The binder covered a patch of helices, strands and loop on N-acetyltransferase GCN5 from Sporolactobacillus. The loop offered an aspartate and exposed leucines, a helix mixed charged and nonpolar side chains, and further along lay strand residues and a helical tryptophan. The binder was a nanobody of 121 residues.

Target sequence: MAVIRKITAADAVAFLQLKRALDHETYLMLFQQDELLTTAAQMNERLKKIEKLAHTALFAAERDGQMIGFTAAIGNEQKRISHRARIVTGVLKAWRRLGYGRLLLEKAENWAKENGIFRLELAVTANNRPGMLFYGTTGFQVEGTRKAAVVQDGEHVDEFYMAKLL

Starting nanobody: QVQLVESGGGLVQAGGSLRLSCAASGYTFNIRAMGWFRQAPGKEREGVAAMYLKTGRPLYADSVKGRFTISRDKGKNTVYLQMDSLKPEDTATYYCAALVRRKGKPAEFQWGQGTQVTVSS

Modelled complex:
């Protein structure tokens, strides 16, 4: 049975295991931290802090009791930019193209609207065509190119800025 | 399905050095990273150092940067932890850990049995 739900501190182990798997598969779509040395206790503390943030939320996709994907909507406390949030979405390779990414994003969008956020934004690397197609088909539009924005396997890679107005 | 055997622990005076090793056997072709965690009595297990086996890229906890060095045998599933400038605070059971890829599932650590490191003042 598939479920889309909010991530809480109780999910620390499952979320770590998911992020470590995703970091290898789609590292360009994740938070920028390596979670390899992070313990369940440390992740539990991070999730407790996130639960208290008014402008940040994490959502999981579960299948048969396994966390197989997530999205994060990362907002801002600063008043002048509190209307926008950065989106990070990752789904394990074996579960892609089955609609989980869209369901996760829909959950995050509804949450964003309820919390005064109407601009969702992200960067996707130029070589991430599946990510580009996913965000394009869910209503994100390219706003520009960030040349040599990241290092990937020793090479500089461009990023596209993408955004969606809710 | 992965077995991890640690060695190299022992008793050492503050300022001294130890080298830990960890050999992986069994279904090792799915190992993505190997590293070391430690746990002192009454404390939670914490990460010390790890290495992605594909790239050789090391990661260190802030508390050990500049003192500990993780390395590996080229092309093999053995990692080493060179621990220099040891402090009493480094006293703990050190566990080897291997991050194992699972198709369609979240990745999971497999753990060794641990080796004791004791640093006397």
């Amino acid at each position: 049975m598939a479920v889309i739900r909010k991530i809480t501190a109780a999910d620390a182990v499952a979320f770590l295991q998911l992020k470590r798997a995703l970091d290898h598969e789609t590292y360009l779509m994740l938070f920028q931290q390596d979670e390899l040395l992070t313990t369940a206790a440390q992740m539990n503390e991070r999730l407790k802090k996130i639960e208290k943030l008014a402008h940040t939320a994490l959502f999981a996709a579960e299948r048969d009791g396994q966390m197989i994907g997530f999205t994060a909507a990362i907002g801002n406390e600063q008043k002048r930019i509190s209307h926008r949030a950065r989106i990070v979405t990752g789904v394990l390779k074996a579960w892609r193209r089955l609609g989980y990414g869209r369901l996760l994003l829909e959950k995050a969008e509804n949450w964003a609207k309820e919390n005064g956020i109407f601009r969702l934004e992200l960067a996707v690397t130029a070589n991430n065509r599946p990510g580009m197609l996913f965000y394009g088909t869910t209503g994100f539009q390219v706003e520009g190119t960030r040349k040599a924005a990241v290092v990937q396997d020793g090479e500089h890679v461009d990023e596209f800025y993408m955004a969606k107005l809710l | 399905q992965v077995q991890l055997v640690e060695s190299g622990g022992g008793l050492v005076q503050a300022g001294g050095s130890l080298r830990l090793s960890c050999a992986a056997s069994g279904y090792t072709f799915n190992i993505r990273a190997m590293g070391w965690f430690r746990q002192a009595p009454g404390k939670e297990r914490e990460g010390v150092a790890a290495m992605y086996l594909k790239t050789g890229r090391p990661l260190y906890a802030d508390s050990v940067k500049g003192r500990f060095t993780i390395s590996r045998d080229k092309g093999k599933n053995t990692v080493y932890l060179q621990m220099d400038s040891l402090k009493p605070e480094d006293t703990a059971t050190y566990y080897c850990a291997a991050l194992v890829r699972r198709k369609g599932k979240p990745a999971e650590f497999q753990w060794g049995q641990g080796t004791q490191v004791t640093v006397s003042s």

Residues are numbered sequentially along each chain, not by an antibody scheme. Every structure and outcome here was computed, and none was measured.

At the start, binder residues A33, F37, A50, Y52, R57 and L59 gathered around the target loop at D34, L36 and L37. Binder R32 lay against target H24, while CDR3 ran along the helix carrying target R20 and reached target W95. This design was the first running best.

## Variant 1: R57→Y/F109→P

Next to the running best, the R57→Y/F109→P variant was predicted to bind worse. Binder R57, in CDR2, had formed a salt bridge with target D34, and F109, in CDR3, had rested on target R20 and L36. The variant could not be placed reliably. Losing the charge or constraining the backbone with proline could each have hurt.

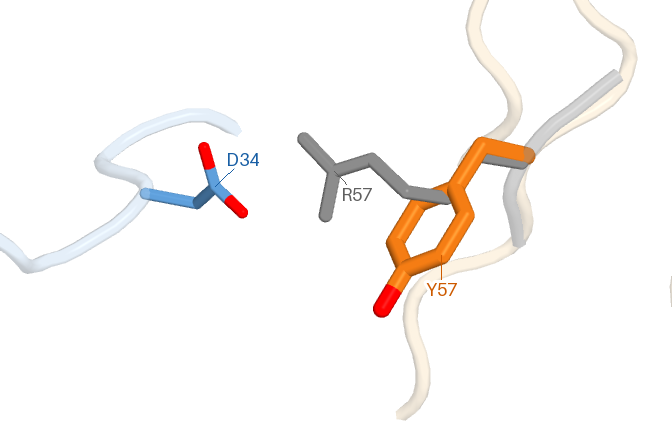
R57→Y laid onto the earlier pose near target D34, with the old side chain gray, the new one orange and target residues blue. The close-ups each come from a single predicted structure, whose polar contacts are dashed; the text follows the consensus of the predictions, so the two can differ.

## Variant 2: F109→M

The F109→M mutant was expected to bind more avidly than the running best. Methionine kept the contact with target R20 but gave up the one with L36. A flexible chain may have fitted against the arginine more easily than a rigid ring, though the contacts alone did not explain the gain. The swap was carried forward.

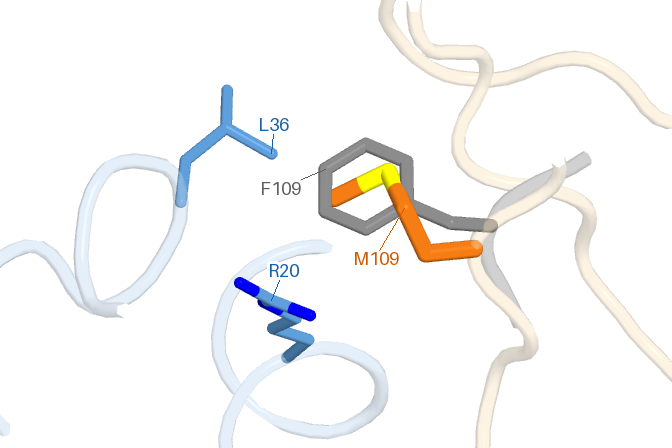
F109→M beside target R20 and L36.

## Variant 3: R57→L/R102→G

The computed outcome of R57→L/R102→G was a large loss of binding. In the running best, binder R57 now had no stable partner, and R102, in CDR3, only grazed target Q17. The variant had no dependable pose, and such faint contacts did not account for the loss. Reduced positive charge or a looser CDR3 might have contributed.

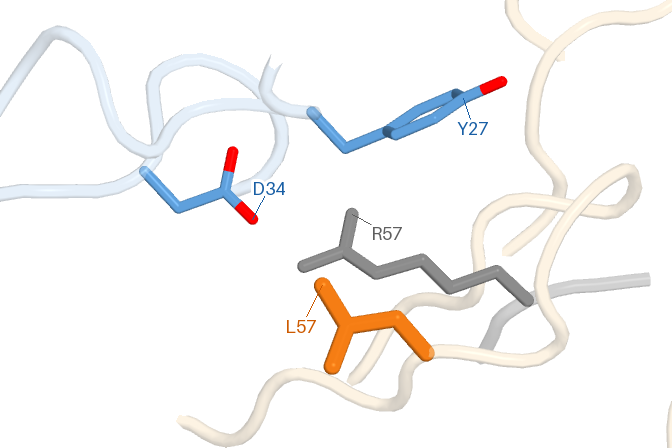
R57→L with target Y27 and D34.

## Variant 4: L59→N

With L59→N in place, the binder was predicted to fall far short of the running best. Binder L59, in CDR2, had nestled against target L36. Asparagine is similar in size but polar, so it probably made a poor partner for that leucine, although the new complex was too uncertain to inspect.

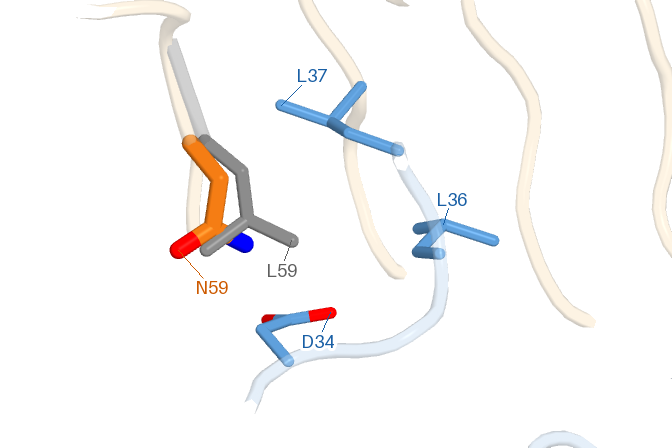
L59→N laid onto the earlier pose, with target D34, L36 and L37.

## Variant 5: R32→Q/R57→V

Compared with the running best, the R32→Q/R57→V variant was modelled as binding far worse. Binder R32, in CDR1, had lain against target H24, while R57 had lacked a steady contact. No trustworthy placement emerged. The shorter glutamine may have covered the histidine less well, but its effect could not be separated from that of the valine.

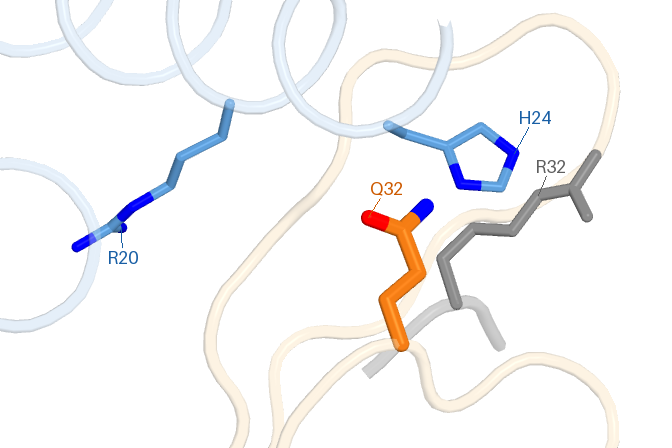
R32→Q near target R20 and H24.

## Variant 6: R57→Y

The R57→Y mutant was expected to bind much less avidly than the running best. This swap isolated binder position 57, showing that arginine mattered even without a steady contact. The tyrosine could not be located with confidence. Attraction to target D34, seen in the starting design, was a plausible reason, since every variant with a neutral residue here fared worse.

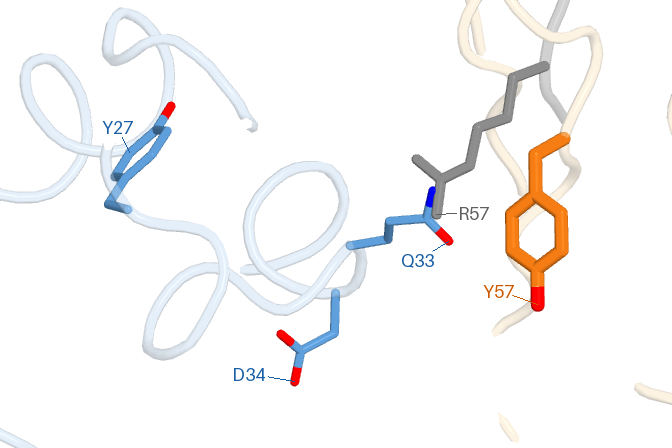
R57→Y with target Y27, Q33 and D34.

## Variant 7: L99→Y

The predicted outcome of L99→Y was a large loss of binding. Binder L99, in CDR3, had touched both target R20 and L36. Tyrosine stayed against L36 and hydrogen-bonded to its backbone, but left R20. The new bond did not compensate, perhaps because the ring was too bulky between helix and loop.

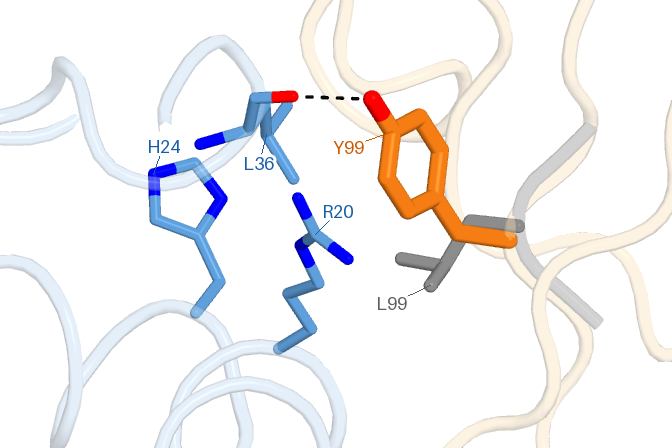
L99→Y among target R20, H24 and L36.

## Variant 8: M34→R/K105→R

With M34→R/K105→R in place, the binder was predicted to outperform the running best. Binder position 34, in CDR1, made no lasting target contact before or after. At 105, in CDR3, arginine brushed target A21, Q66 and L92 just as lysine had. Elsewhere, binder A50 regained its contact with target L37. A small shift in seating was possible, but the contacts singled out neither swap. Both were carried forward.

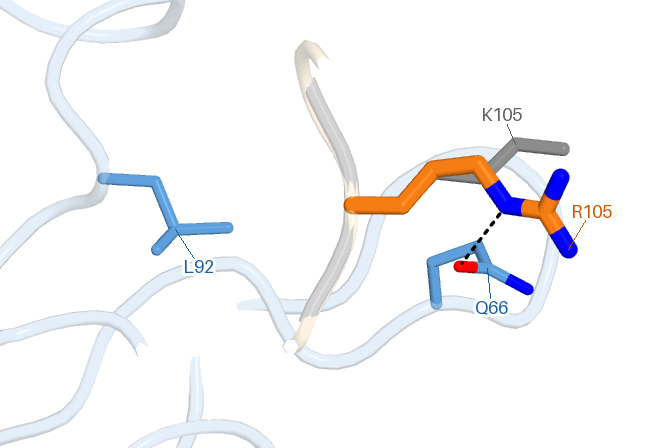
K105→R beside target Q66 and L92.

## Variant 9: P58→E/G104→Y

Next to the running best, the P58→E/G104→Y variant was computed to bind better. Binder G104, in CDR3, had offered target W95 only a backbone hydrogen bond. Tyrosine kept that bond and laid its side chain against target A94 and W95. Binder R105 also settled onto target Q66 and M109 back onto R20, while binder A107 lost contact with R20.

Position 58, in CDR2, had no steady target contact with either side chain. The added aromatic packing was therefore the likelier explanation, though it was not tested alone. Both swaps were kept.

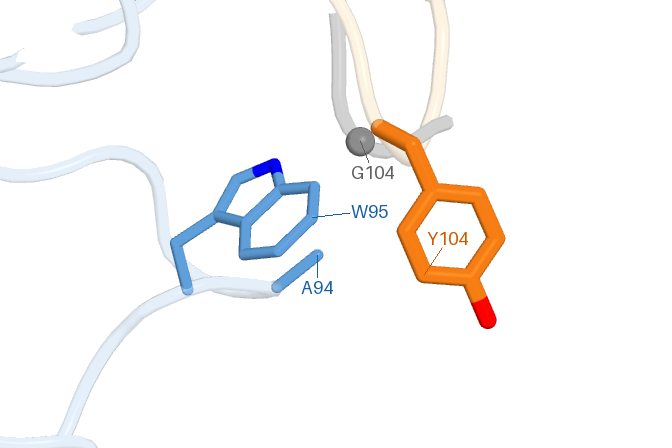
G104→Y with target A94 and W95.

## Variant 10: R32→K/L59→Y

The R32→K/L59→Y mutant was expected to bind far less avidly than the running best. Lysine preserved the charge and the packing against target H24, but lost the hydrogen bond that binder R32 now made to it. Tyrosine at 59 touched target D34, L36 and L37, as leucine had. The missing bond, crowding at the loop or both may have been responsible.

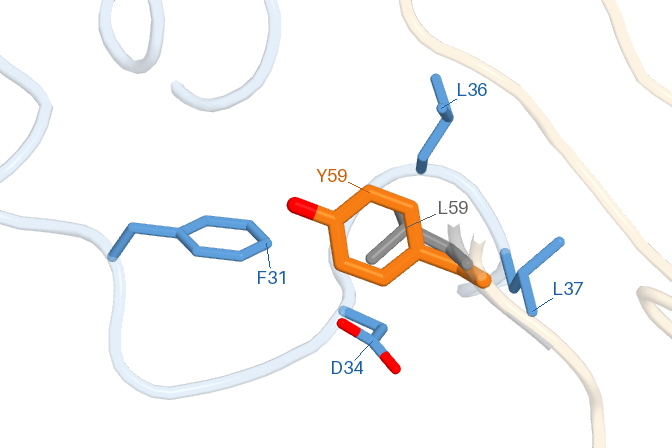
L59→Y with target F31, D34, L36 and L37.

## Variant 11: L99→F

The modelled outcome of L99→F was a steep drop in binding. Phenylalanine met the same target residues as leucine, R20 and L36, so no lost partner explained it. Together with the earlier tyrosine, this suggested that the site suited a branched aliphatic chain better than an aromatic ring.

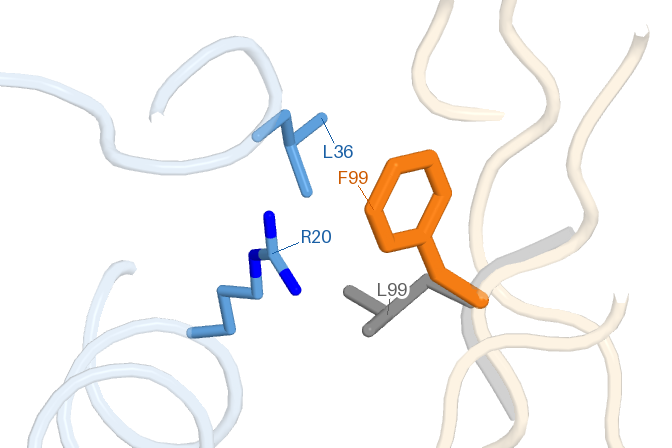
L99→F beside target R20 and L36.

## Variant 12: R101→A

With R101→A in place, the binder roughly matched the running best in predicted binding. Alanine removed the salt bridge from this CDR3 position to target E25, and binder A107 lost its backbone hydrogen bond with target Q17. An exposed salt bridge often contributes little because water competes for both charges, which may have applied here. The swap was not kept.

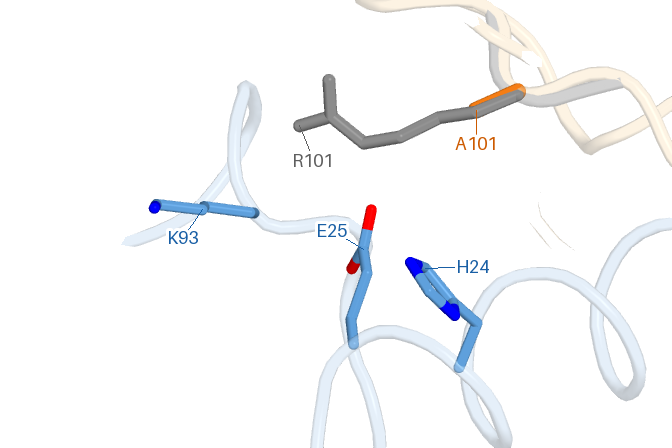
R101→A near target H24, E25 and K93.

## Variant 13: Y52→S

Against the running best, the Y52→S variant was predicted to bind far worse. Binder Y52, in CDR2, had hydrogen-bonded to target D34 while covering D34 and L36. Serine merely skimmed target H24. Binder R32 also lost its bond to H24, and binder L99 its contact with L36. A hydroxyl apparently was not enough without the reach and surface of the ring.

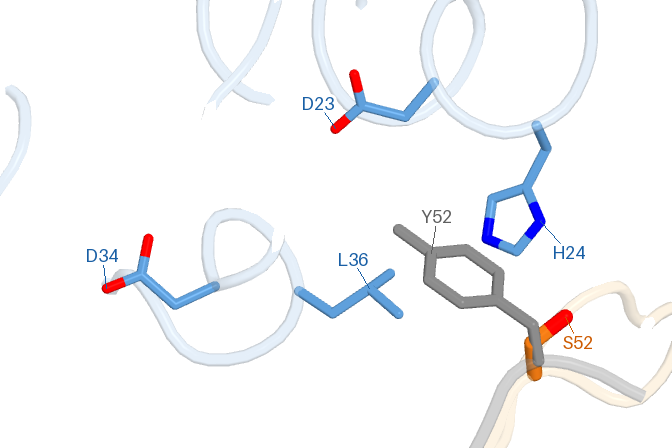
Y52→S with target D23, H24, D34 and L36.

## Variant 14: Y52→T/A107→M

The Y52→T/A107→M mutant was expected to bind much more weakly than the running best. Threonine lost target D34 and scarcely reached L36, from which binder L99 again withdrew. In CDR3, methionine kept alanine's contact with target A21 and added H24, but the backbone bond with Q17 disappeared. The serine result pointed to the missing tyrosine, although methionine may have added to the loss.

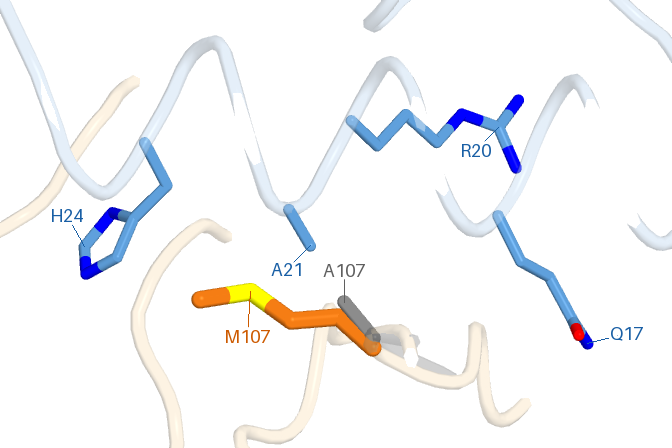
A107→M with target Q17, R20, A21 and H24.

## Variant 15: Y52→Q/T55→R

The computed outcome of Y52→Q/T55→R was a large loss of binding. Binder T55, in CDR2, had made no consistent contact, whereas Y52 had engaged target D34 and L36. The variant's pose was unresolved. Glutamine can donate a hydrogen bond but has no ring, so the result fitted a need for tyrosine without ruling out harm from the new arginine.

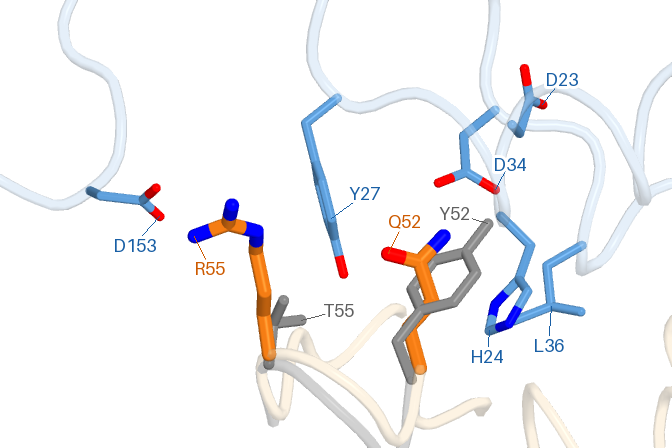
Y52→Q/T55→R laid onto the earlier pose, with target D23, H24, Y27, D34, L36 and D153.

## What the predictions favored

The best design overall carried M34→R/P58→E/G104→Y/K105→R/F109→M. It was predicted to bind far better than the start, and its interface was modelled with moderate confidence.

Final nanobody: QVQLVESGGGLVQAGGSLRLSCAASGYTFNIRARGWFRQAPGKEREGVAAMYLKTGRELYADSVKGRFTISRDKGKNTVYLQMDSLKPEDTATYYCAALVRRKYRPAEMQWGQGTQVTVSS

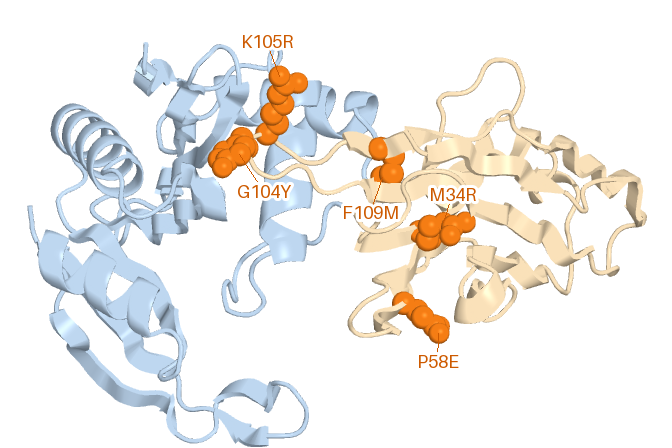
The final complex, with the target pale blue, the binder pale orange and side chains that differ from the start as orange spheres.

At the target loop, the predictions favored a nonpolar cover for L36 and L37, supplied by binder A33, F37, A50, Y52, L59 and L99. Target D34 was best served by a hydrogen-bonding tyrosine at binder position 52 and a positive arginine at 57.

Along the helix, they favored binder arginine at 32 against target H24, with leucine at 99 and methionine at 109 against target R20. Binder P106 and A107 lay close against target Q17, L18 and A21, while the salt bridge from binder R101 appeared dispensable. Tyrosine at 104 beside target W95 and arginine at 105 beside target Q66 both accompanied gains, though each arrived with a second swap.

The predictions argued against small polar residues at binder position 52, neutral ones at 57, asparagine at 59 and aromatic rings at 99. Replacing binder R32 or putting tyrosine at 59 also looked risky, on the weaker evidence of paired swaps.